The starting design was a 75-residue minibinder that lay with its second helix across strands and loops of its target, N-(5'-phosphoribosyl)anthranilate isomerase from Bacilli. All structures and binding effects were computed, not measured.

Target sequence: MTQIKICGLKYRPDIEVAVEQGADMIGFVFAASKRQVTPDQARILARDIPETVKKVGVFVNESPAEINRIAAMVPLDIVQCHGQETSADLALINHPTIKAFPVKAGRMEGDITAYPDSLILLDAPATQFEGGSGETFDWEALGKTELPNDRLIVAGGLNAGNVGVAIQQFHPFAVDISSGVETNGTKDPEKIIAFIQKVRGAEENEL

Starting binder sequence: MTIEELRQKARNSGLNAFVFIFLARMARILEQGGPDSAERIADQARKALNHADNEEAKEFIREFAAEVFKLLAKQ

Predicted complex (target, then binder):
């Protein structure tokens, strides 16, 4: 069953919708962005998240010591490194890791073999998956990388309209979404529900 | 068994990805060392067991954790 990560959550009602609808992971962004939360905000938000839902912290080029402090404080279950962090950096992190790799011009950037103990996240720009016509660009180029699909998270550019194609193409461990469940920059509960339902429906069609 | 052999065993287990990352973390904690290693390893083993799909997976995790603790005791 494809796992579901809803990322960039800042407000309790949106977290409650995601959890109630069956999200497997909740993402808190600690890096600079419009989705950023402070460690104290994340700790307060995390209090009522059931243990069956994994709390993922997203960091960009943050020191392992600071990551470990935040992860213990919230607490986080998983640390996502979304910058240029090295294998040596990840070795100093006290929690299981996701390493994100950007996709630019249809090509993954980086060497996944350097991170054998991490889940691998492909971060595609929205333009790779969102055509006005619903087209997805260059899925074949992404699929030709020898990815460990049982440890693969497909992210970036996803929405309810294209996630079924992404699942069928990659058979990933998980899908991750942030902006694709937003309206005017704010999480949209109806889009969260629709996305989760689409992922569950795509899984049923493959069975 | 070496730490790298433990990592390879986790990678080759065929277990689901949540189990895999907790097993990999146990091996990393063993490599790092430190006064709280036993508690941290036990916590990762508990998390791995919570994600096990069947009894065969749980037995693998218990055996894996036993090897980790055995090696930890030799440090």
């Amino acid at each position: 069953m494809t796992q579901i990560k809803i990322c960039g959550l800042k407000y309790r009602p949106d977290i409650e919708v995601a959890v109630e609808q069956g999200a497997d992971m909740i993402g808190f962004v600690f890096a600079a962005s419009k989705r950023q939360v402070t460690p104290d905000q994340a700790r307060i938000l995390a209090r009522d998240i059931p243990e069956t839902v994994k709390k993922v912290g997203v960091f960009v080029n943050e020191s392992p010591a600071e990551i470990n402090r935040i992860a213990a404080m919230v607490p986080l279950d998983i640390v996502q490194c979304h910058g240029q962090e090295t294998s040596a950096d990840l070795a100093l992190i006290n929690h299981p890791t996701i390493k994100a790799f950007p996709v630019k011009a249809g090509r993954m950037e980086g060497d996944i073999t350097a991170y054998p103990d991490s889940l691998i996240l492909l971060d595609a720009p929205a333009t790779q998956f969102e055509g006005g016509s619903g087209e997805t660009f260059d899925w074949e180029a992404l699929g030709k990388t020898e990815l460990p699909n049982d440890r693969l998270i497909v992210a970036g550019g996803l929405n309810a309209g294209n996630v079924g194609v992404a699942i069928q193409q990659f058979h990933p461990f998980a899908v991750d979404i942030s902006s694709g469940v937003e309206t005017n920059g704010t999480k949209d509960p109806e889009k969260i529900i629709a996305f989760i339902q689409k992922v569950r429906g795509a899984e049923e069609n493959e069975l | 068994m070496t730490i790298e052999e433990l990592r390879q065993k986790a990678r080759n287990s065929g277990l689901n990805a949540f189990v895999f990352i907790f097993l990999a973390r146990m091996a990393r904690i063993l490599e790092q060392g430190g006064p709280d290693s036993a508690e941290r390893i036990a916590d990762q083993a508990r998390k791995a067991l919570n994600h096990a799909d069947n009894e065969e997976a749980k037995e693998f995790i218990r055996e894996f954790a036993a090897e980790v603790f055995k090696l930890l005791a030799k440090q």

On binder helix 2, A17, F18 and I21 packed against a target surface that included I78, L119 and F173, while R25 lay along the target's I93–P96 loop. Binder R7 and R11 (helix 1) and R28 (helix 2) formed salt bridges with target D117. From helix 3, R40 and H51 hydrogen-bonded to target N94 and K54, respectively. Each candidate was built on, and compared with, the incumbent, the best binder so far.

The A17I+R25K candidate was predicted to bind far less strongly than the start. A17 had packed against target R151 and F173, and R25 had hydrogen-bonded to the target loop's backbone. The candidate could not be placed reliably, leaving the two substitutions' roles unresolved.

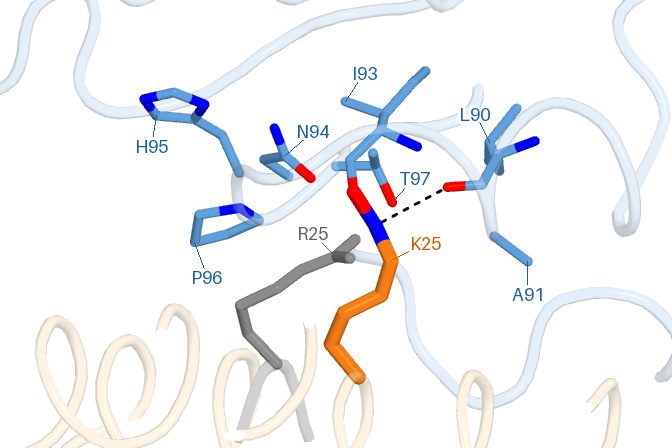
R25K beside target I93–P96, with the old side chain gray, the new one orange and target residues blue. In every panel, a dashed line is a polar contact in that particular model; the text follows the consensus of the predictions, so the two can differ.

For R7L+A17L, the prediction was a large loss of affinity. Leucine could not reproduce the R7 salt bridge to target D117, and at position 17 it may have crowded target F173. No dependable pose was available to check either explanation.

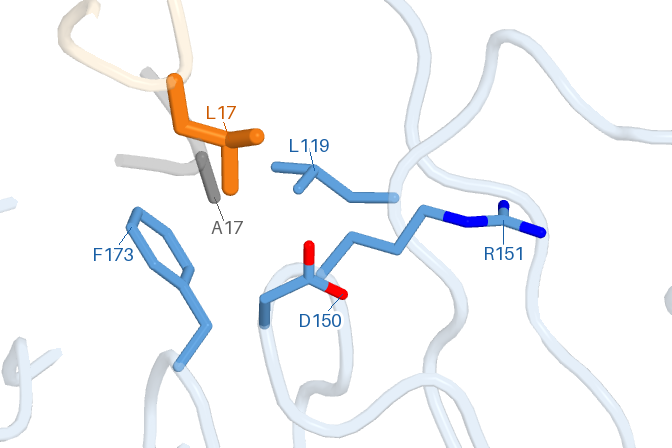
A17L near target L119, D150, R151 and F173.

Substituting F20D in helix 2 brought a decline in predicted binding. The ring had rested on target D117 and R151, so a carboxylate there might have been repelled by D117, although the new pose was uncertain.

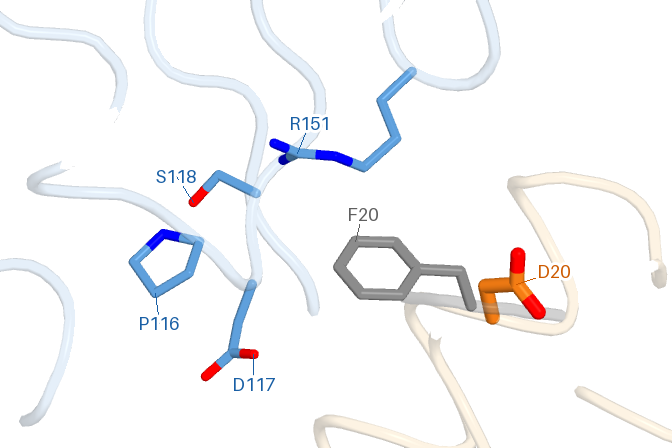
F20D near target P116, D117, S118 and R151.

With R25F, the modelled complex seemed much more tightly bound, and this candidate became the incumbent. Phenylalanine gave up arginine's hydrogen bonds to the backbone of target I93 and H95 but still packed on N94, H95 and P96, suggesting that a broad, flat ring suited this loop. Binder Q32 gained a hydrogen bond to target N94, while R28 lost its salt bridge.

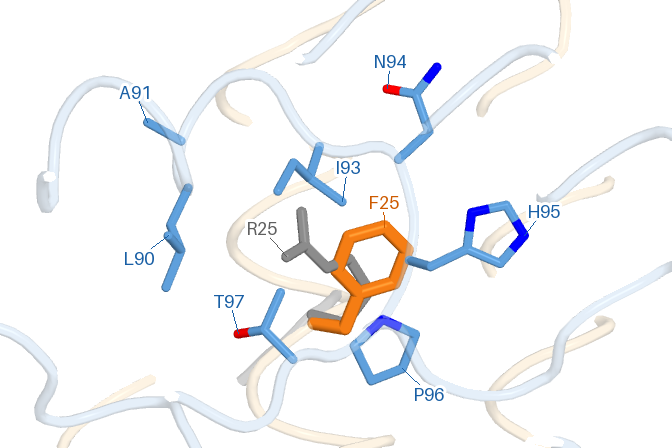
R25F beside target I93, N94, H95 and P96.

With A17D, the binder's predicted hold on the target loosened sharply. Alanine had packed on target F173, whereas aspartate only grazed F173 and Q3, and binder Q32 lost its bond to target N94. Removing water from a charge beside an aromatic ring was a plausible cost.

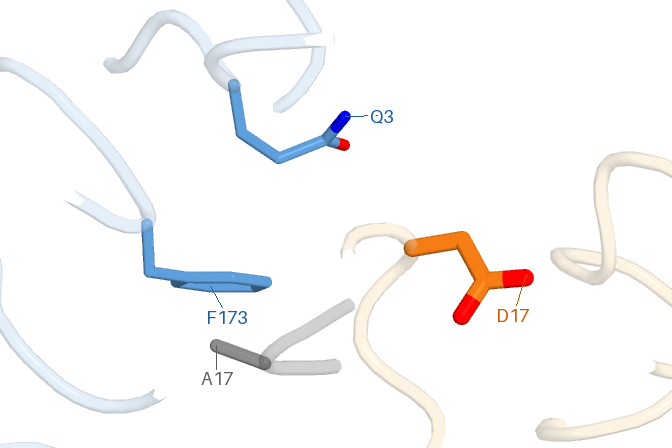
A17D near target Q3 and F173, with the old binder superimposed on the new pose.

Predicted affinity went up with R11Q+F22Y, and both substitutions were carried forward. Q11 exchanged a salt bridge with target D117 for hydrogen bonds to the P116 backbone and, through its own backbone, to R151. Y22 kept the packing on target P96 but not on K54. Binder R7 gained packing on target P116, and R28 gained bonds to the backbone of target I93 and H95. Neither substitution could be credited alone.

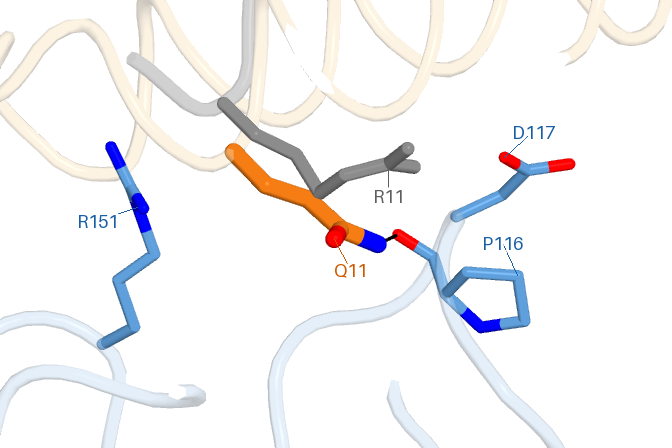
R11Q near target P116, D117 and R151.

The F20V+I21V candidate was expected to bind much more weakly than the incumbent. Position 20 lost its packing on target L119 and R151, and position 21 kept target P96 and L119 but no longer reached I78. Binder R28 also lost bonds to target T97 and D117. The shorter side chains probably left the interface underfilled.

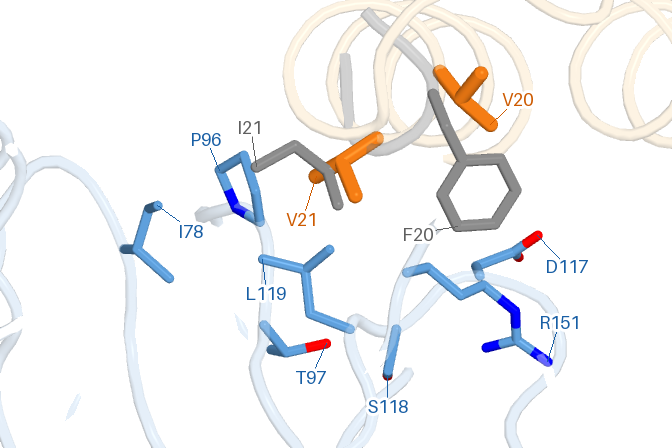
F20V+I21V among target I78, P96, L119 and R151.

For R28A+Q32F, a large loss of affinity was computed. In the incumbent, these helix 2 residues hydrogen-bonded to the target backbone between L90 and H95, and R28 also engaged target T97 and D117. Neither new side chain could form such bonds, a possible explanation given that no trustworthy pose emerged.

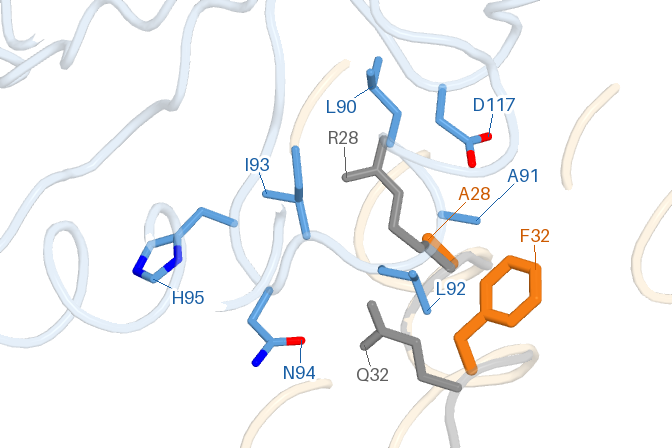
R28A+Q32F superimposed on the earlier pose, near target L90–H95 and D117.

Introducing L15E+F20V led to a steep decline in predicted binding. L15, in a binder loop, had only brushed target R151, whereas F20 had packed on target L119 and R151. Neither replacement kept a stable contact, the pose shifted, and binder R7 and Q11 lost contacts with target P116. Both F20V candidates had fared poorly, implicating that substitution without isolating it.

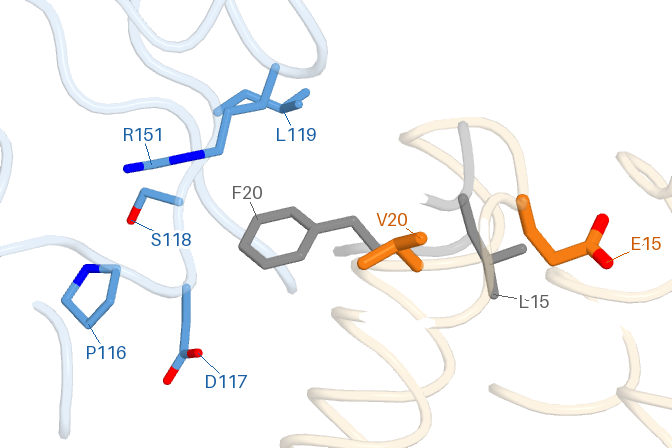
L15E+F20V near target P116–L119 and R151.

With A17W, the complex seemed far more loosely bound in the prediction. No reliable pose was found, but the indole was probably too large for the space alanine occupied against target R151 and F173.

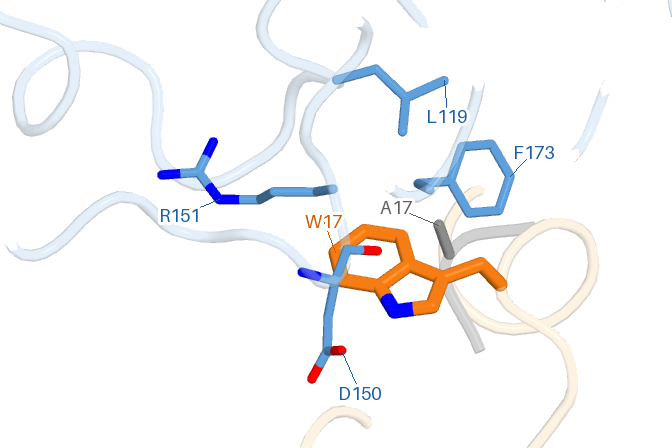
A17W near target L119, D150, R151 and F173.

With F20R+H51S, the binder's computed hold tightened, making this candidate the incumbent. R20 replaced ring packing with a salt bridge to target D150 and a hydrogen bond to its backbone, while S51 preserved the bond to target K54. Binder F18 gained packing on target I78 and L119, and Q11 bonded to target D117, although R7 lost some packing. The new charge pair was a plausible contributor, but the substitutions were not tested separately.

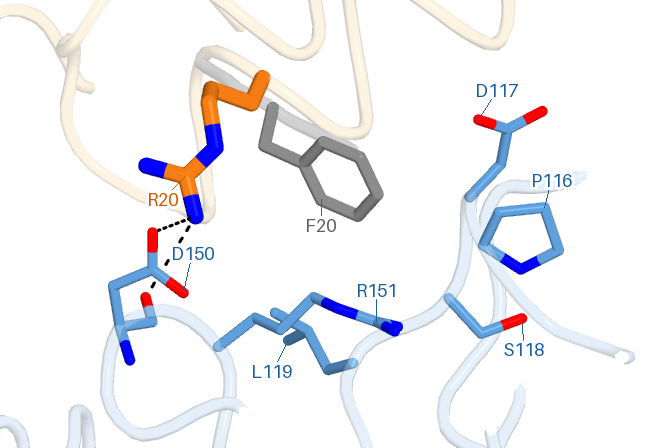
F20R near target D117, L119, D150 and R151.

Predicted affinity went sharply down with Y22I+F25V. I22 scarcely reached target P96, on which tyrosine had packed, while V25 still met target N94–P96. Binder R7 and Q11 lost their bonds to target D117. Smaller, branched side chains may have covered the loop less well than the rings.

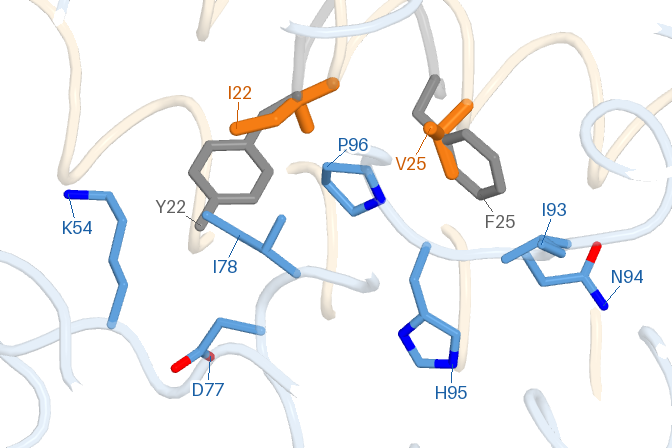
Y22I+F25V near target K54, I78 and N94–P96.

The R20N+R28K candidate was predicted to bind less strongly than the incumbent. The short, neutral N20 lost the bonds to target D150 and found no lasting partner. K28 retained arginine's bonds to the backbone of target L90 and A91 and added I93, so the contacts pointed toward position 20.

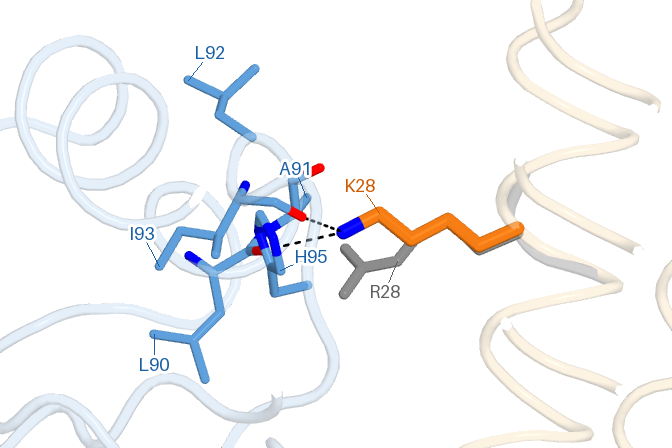
R28K beside target L90–I93 and H95.

For R28K alone, the prediction was essentially no change in affinity, and the incumbent stayed. Lysine again bonded to the backbone of target L90, A91 and I93, apparently serving as well as arginine. This indicated that R20N had caused the preceding loss.

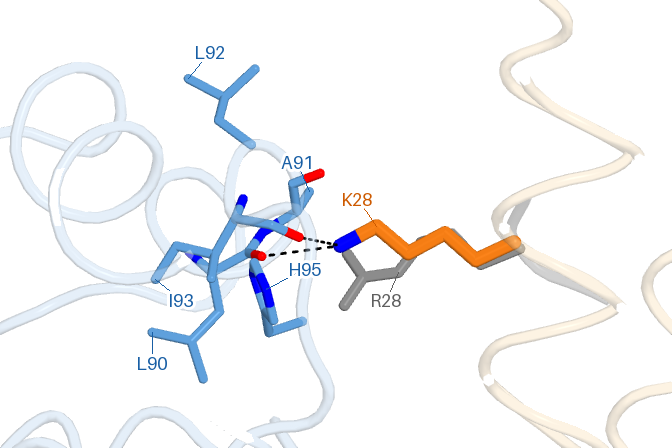
R28K near target L90, A91, I93 and H95.

Substituting F18A+R40F produced a large decline in computed binding. F18 had contacted target Q3, M25, K54, I78, L119 and F173, of which alanine reached only F173. F40 lost arginine's packing on target N94. Emptying the largely hydrophobic site around binder position 18 seemed the likelier cause, though it was not isolated.

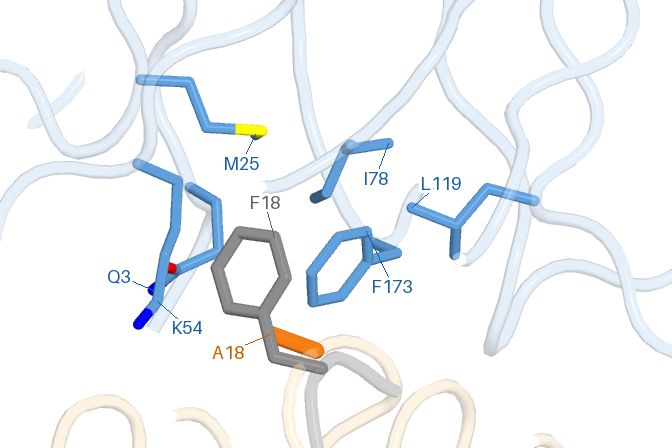
F18A among target Q3, M25, K54, I78, L119 and F173.

With F25H+R28M, the modelled complex seemed about as tightly bound, and neither substitution was retained. H25 kept a ring against target N94–P96 and added hydrogen bonds to that loop's backbone. M28 still packed on target A91 but lost arginine's hydrogen bonds, while binder Q32 gained a bond to the A91 backbone. Gains and losses may have cancelled.

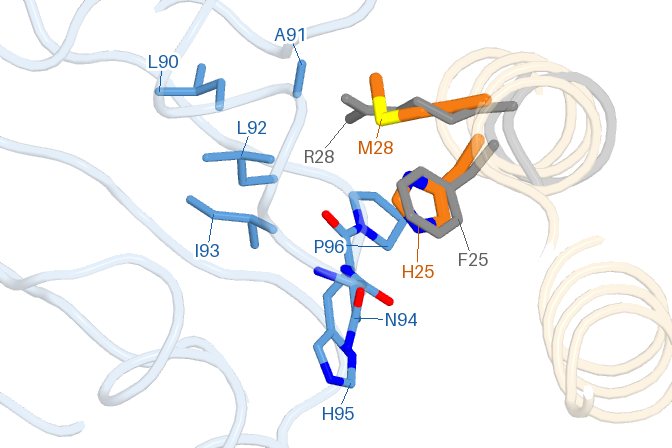
F25H+R28M along target L90–P96.

With R7Q+R20D, the predicted hold loosened greatly. The salt bridges to target D117 and D150 disappeared, neither new residue made a persistent contact, and the binder adopted a different pose. Removing positive charges and adding a negative one probably mismatched this acidic part of the target.

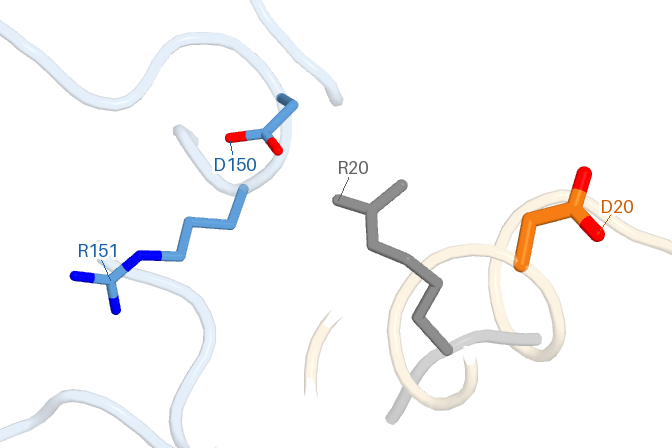
R20D near target D150 and R151.

Computed affinity fell steeply with A17E+R28M. E17 kept target F173 but lost R151, and M28 left target L90 and A91, merely skimming D117. Binder Q11, F18 and R20 also lost contacts. Because R28M had been tolerated alongside F25H, glutamate was the likelier cause.

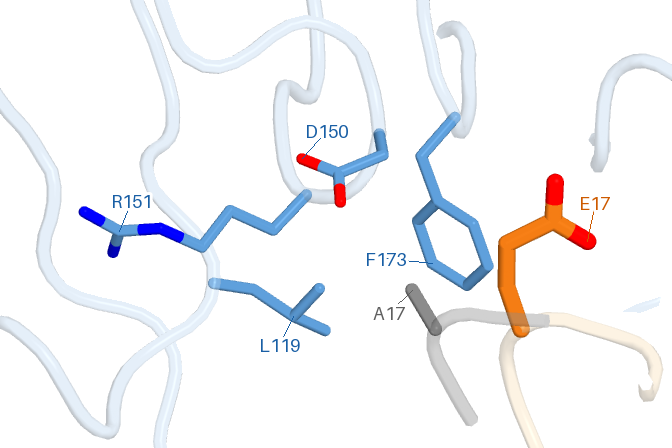
A17E near target L119, D150, R151 and F173.

The best design overall carried R11Q+F20R+F22Y+R25F+H51S. It was predicted to bind far more strongly than the start, with a confidently modelled interface.

Final binder sequence: MTIEELRQKAQNSGLNAFVRIYLAFMARILEQGGPDSAERIADQARKALNSADNEEAKEFIREFAAEVFKLLAKQ

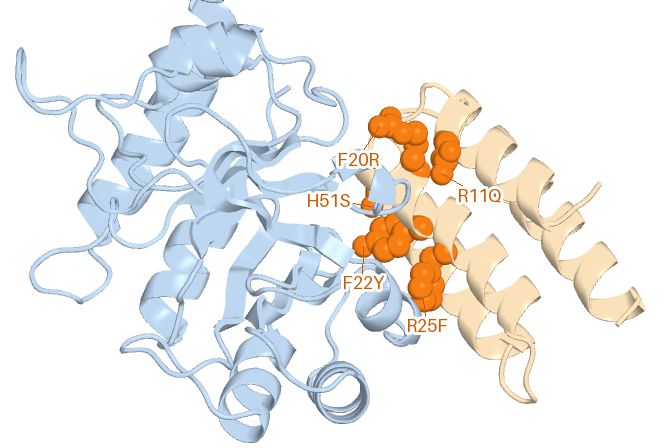
The final complex, with the target pale blue, the binder pale orange and side chains that differ from the start as orange spheres.

The predictions favored an interface carried by binder helix 2: a small alanine at position 17 against target R151 and F173, a large hydrophobic F18 across the target's strands, and I21 reaching target I78, P96 and L119. Rings at binder positions 22 and 25 suited the target loop around P96, with R25F the only gain traced to a single substitution. At position 28, arginine and lysine served about equally as donors to the target backbone near L90 and A91.

Around this core, the favored design set R20 against target D150, and R7 and Q11 against target D117, although the gains involving R20 and Q11 came from paired substitutions. Helix 3 added polar contacts, including S51 with target K54 and an untested salt bridge from K47 to target D77. The predictions argued against bulk or negative charge at binder position 17 and against aspartate or short neutral side chains at 20. On evidence from pairs alone, they also disfavored trimming positions 18, 21, 22 and 25 to smaller aliphatic residues, or removing the hydrogen-bond donors at 28 and 32 together.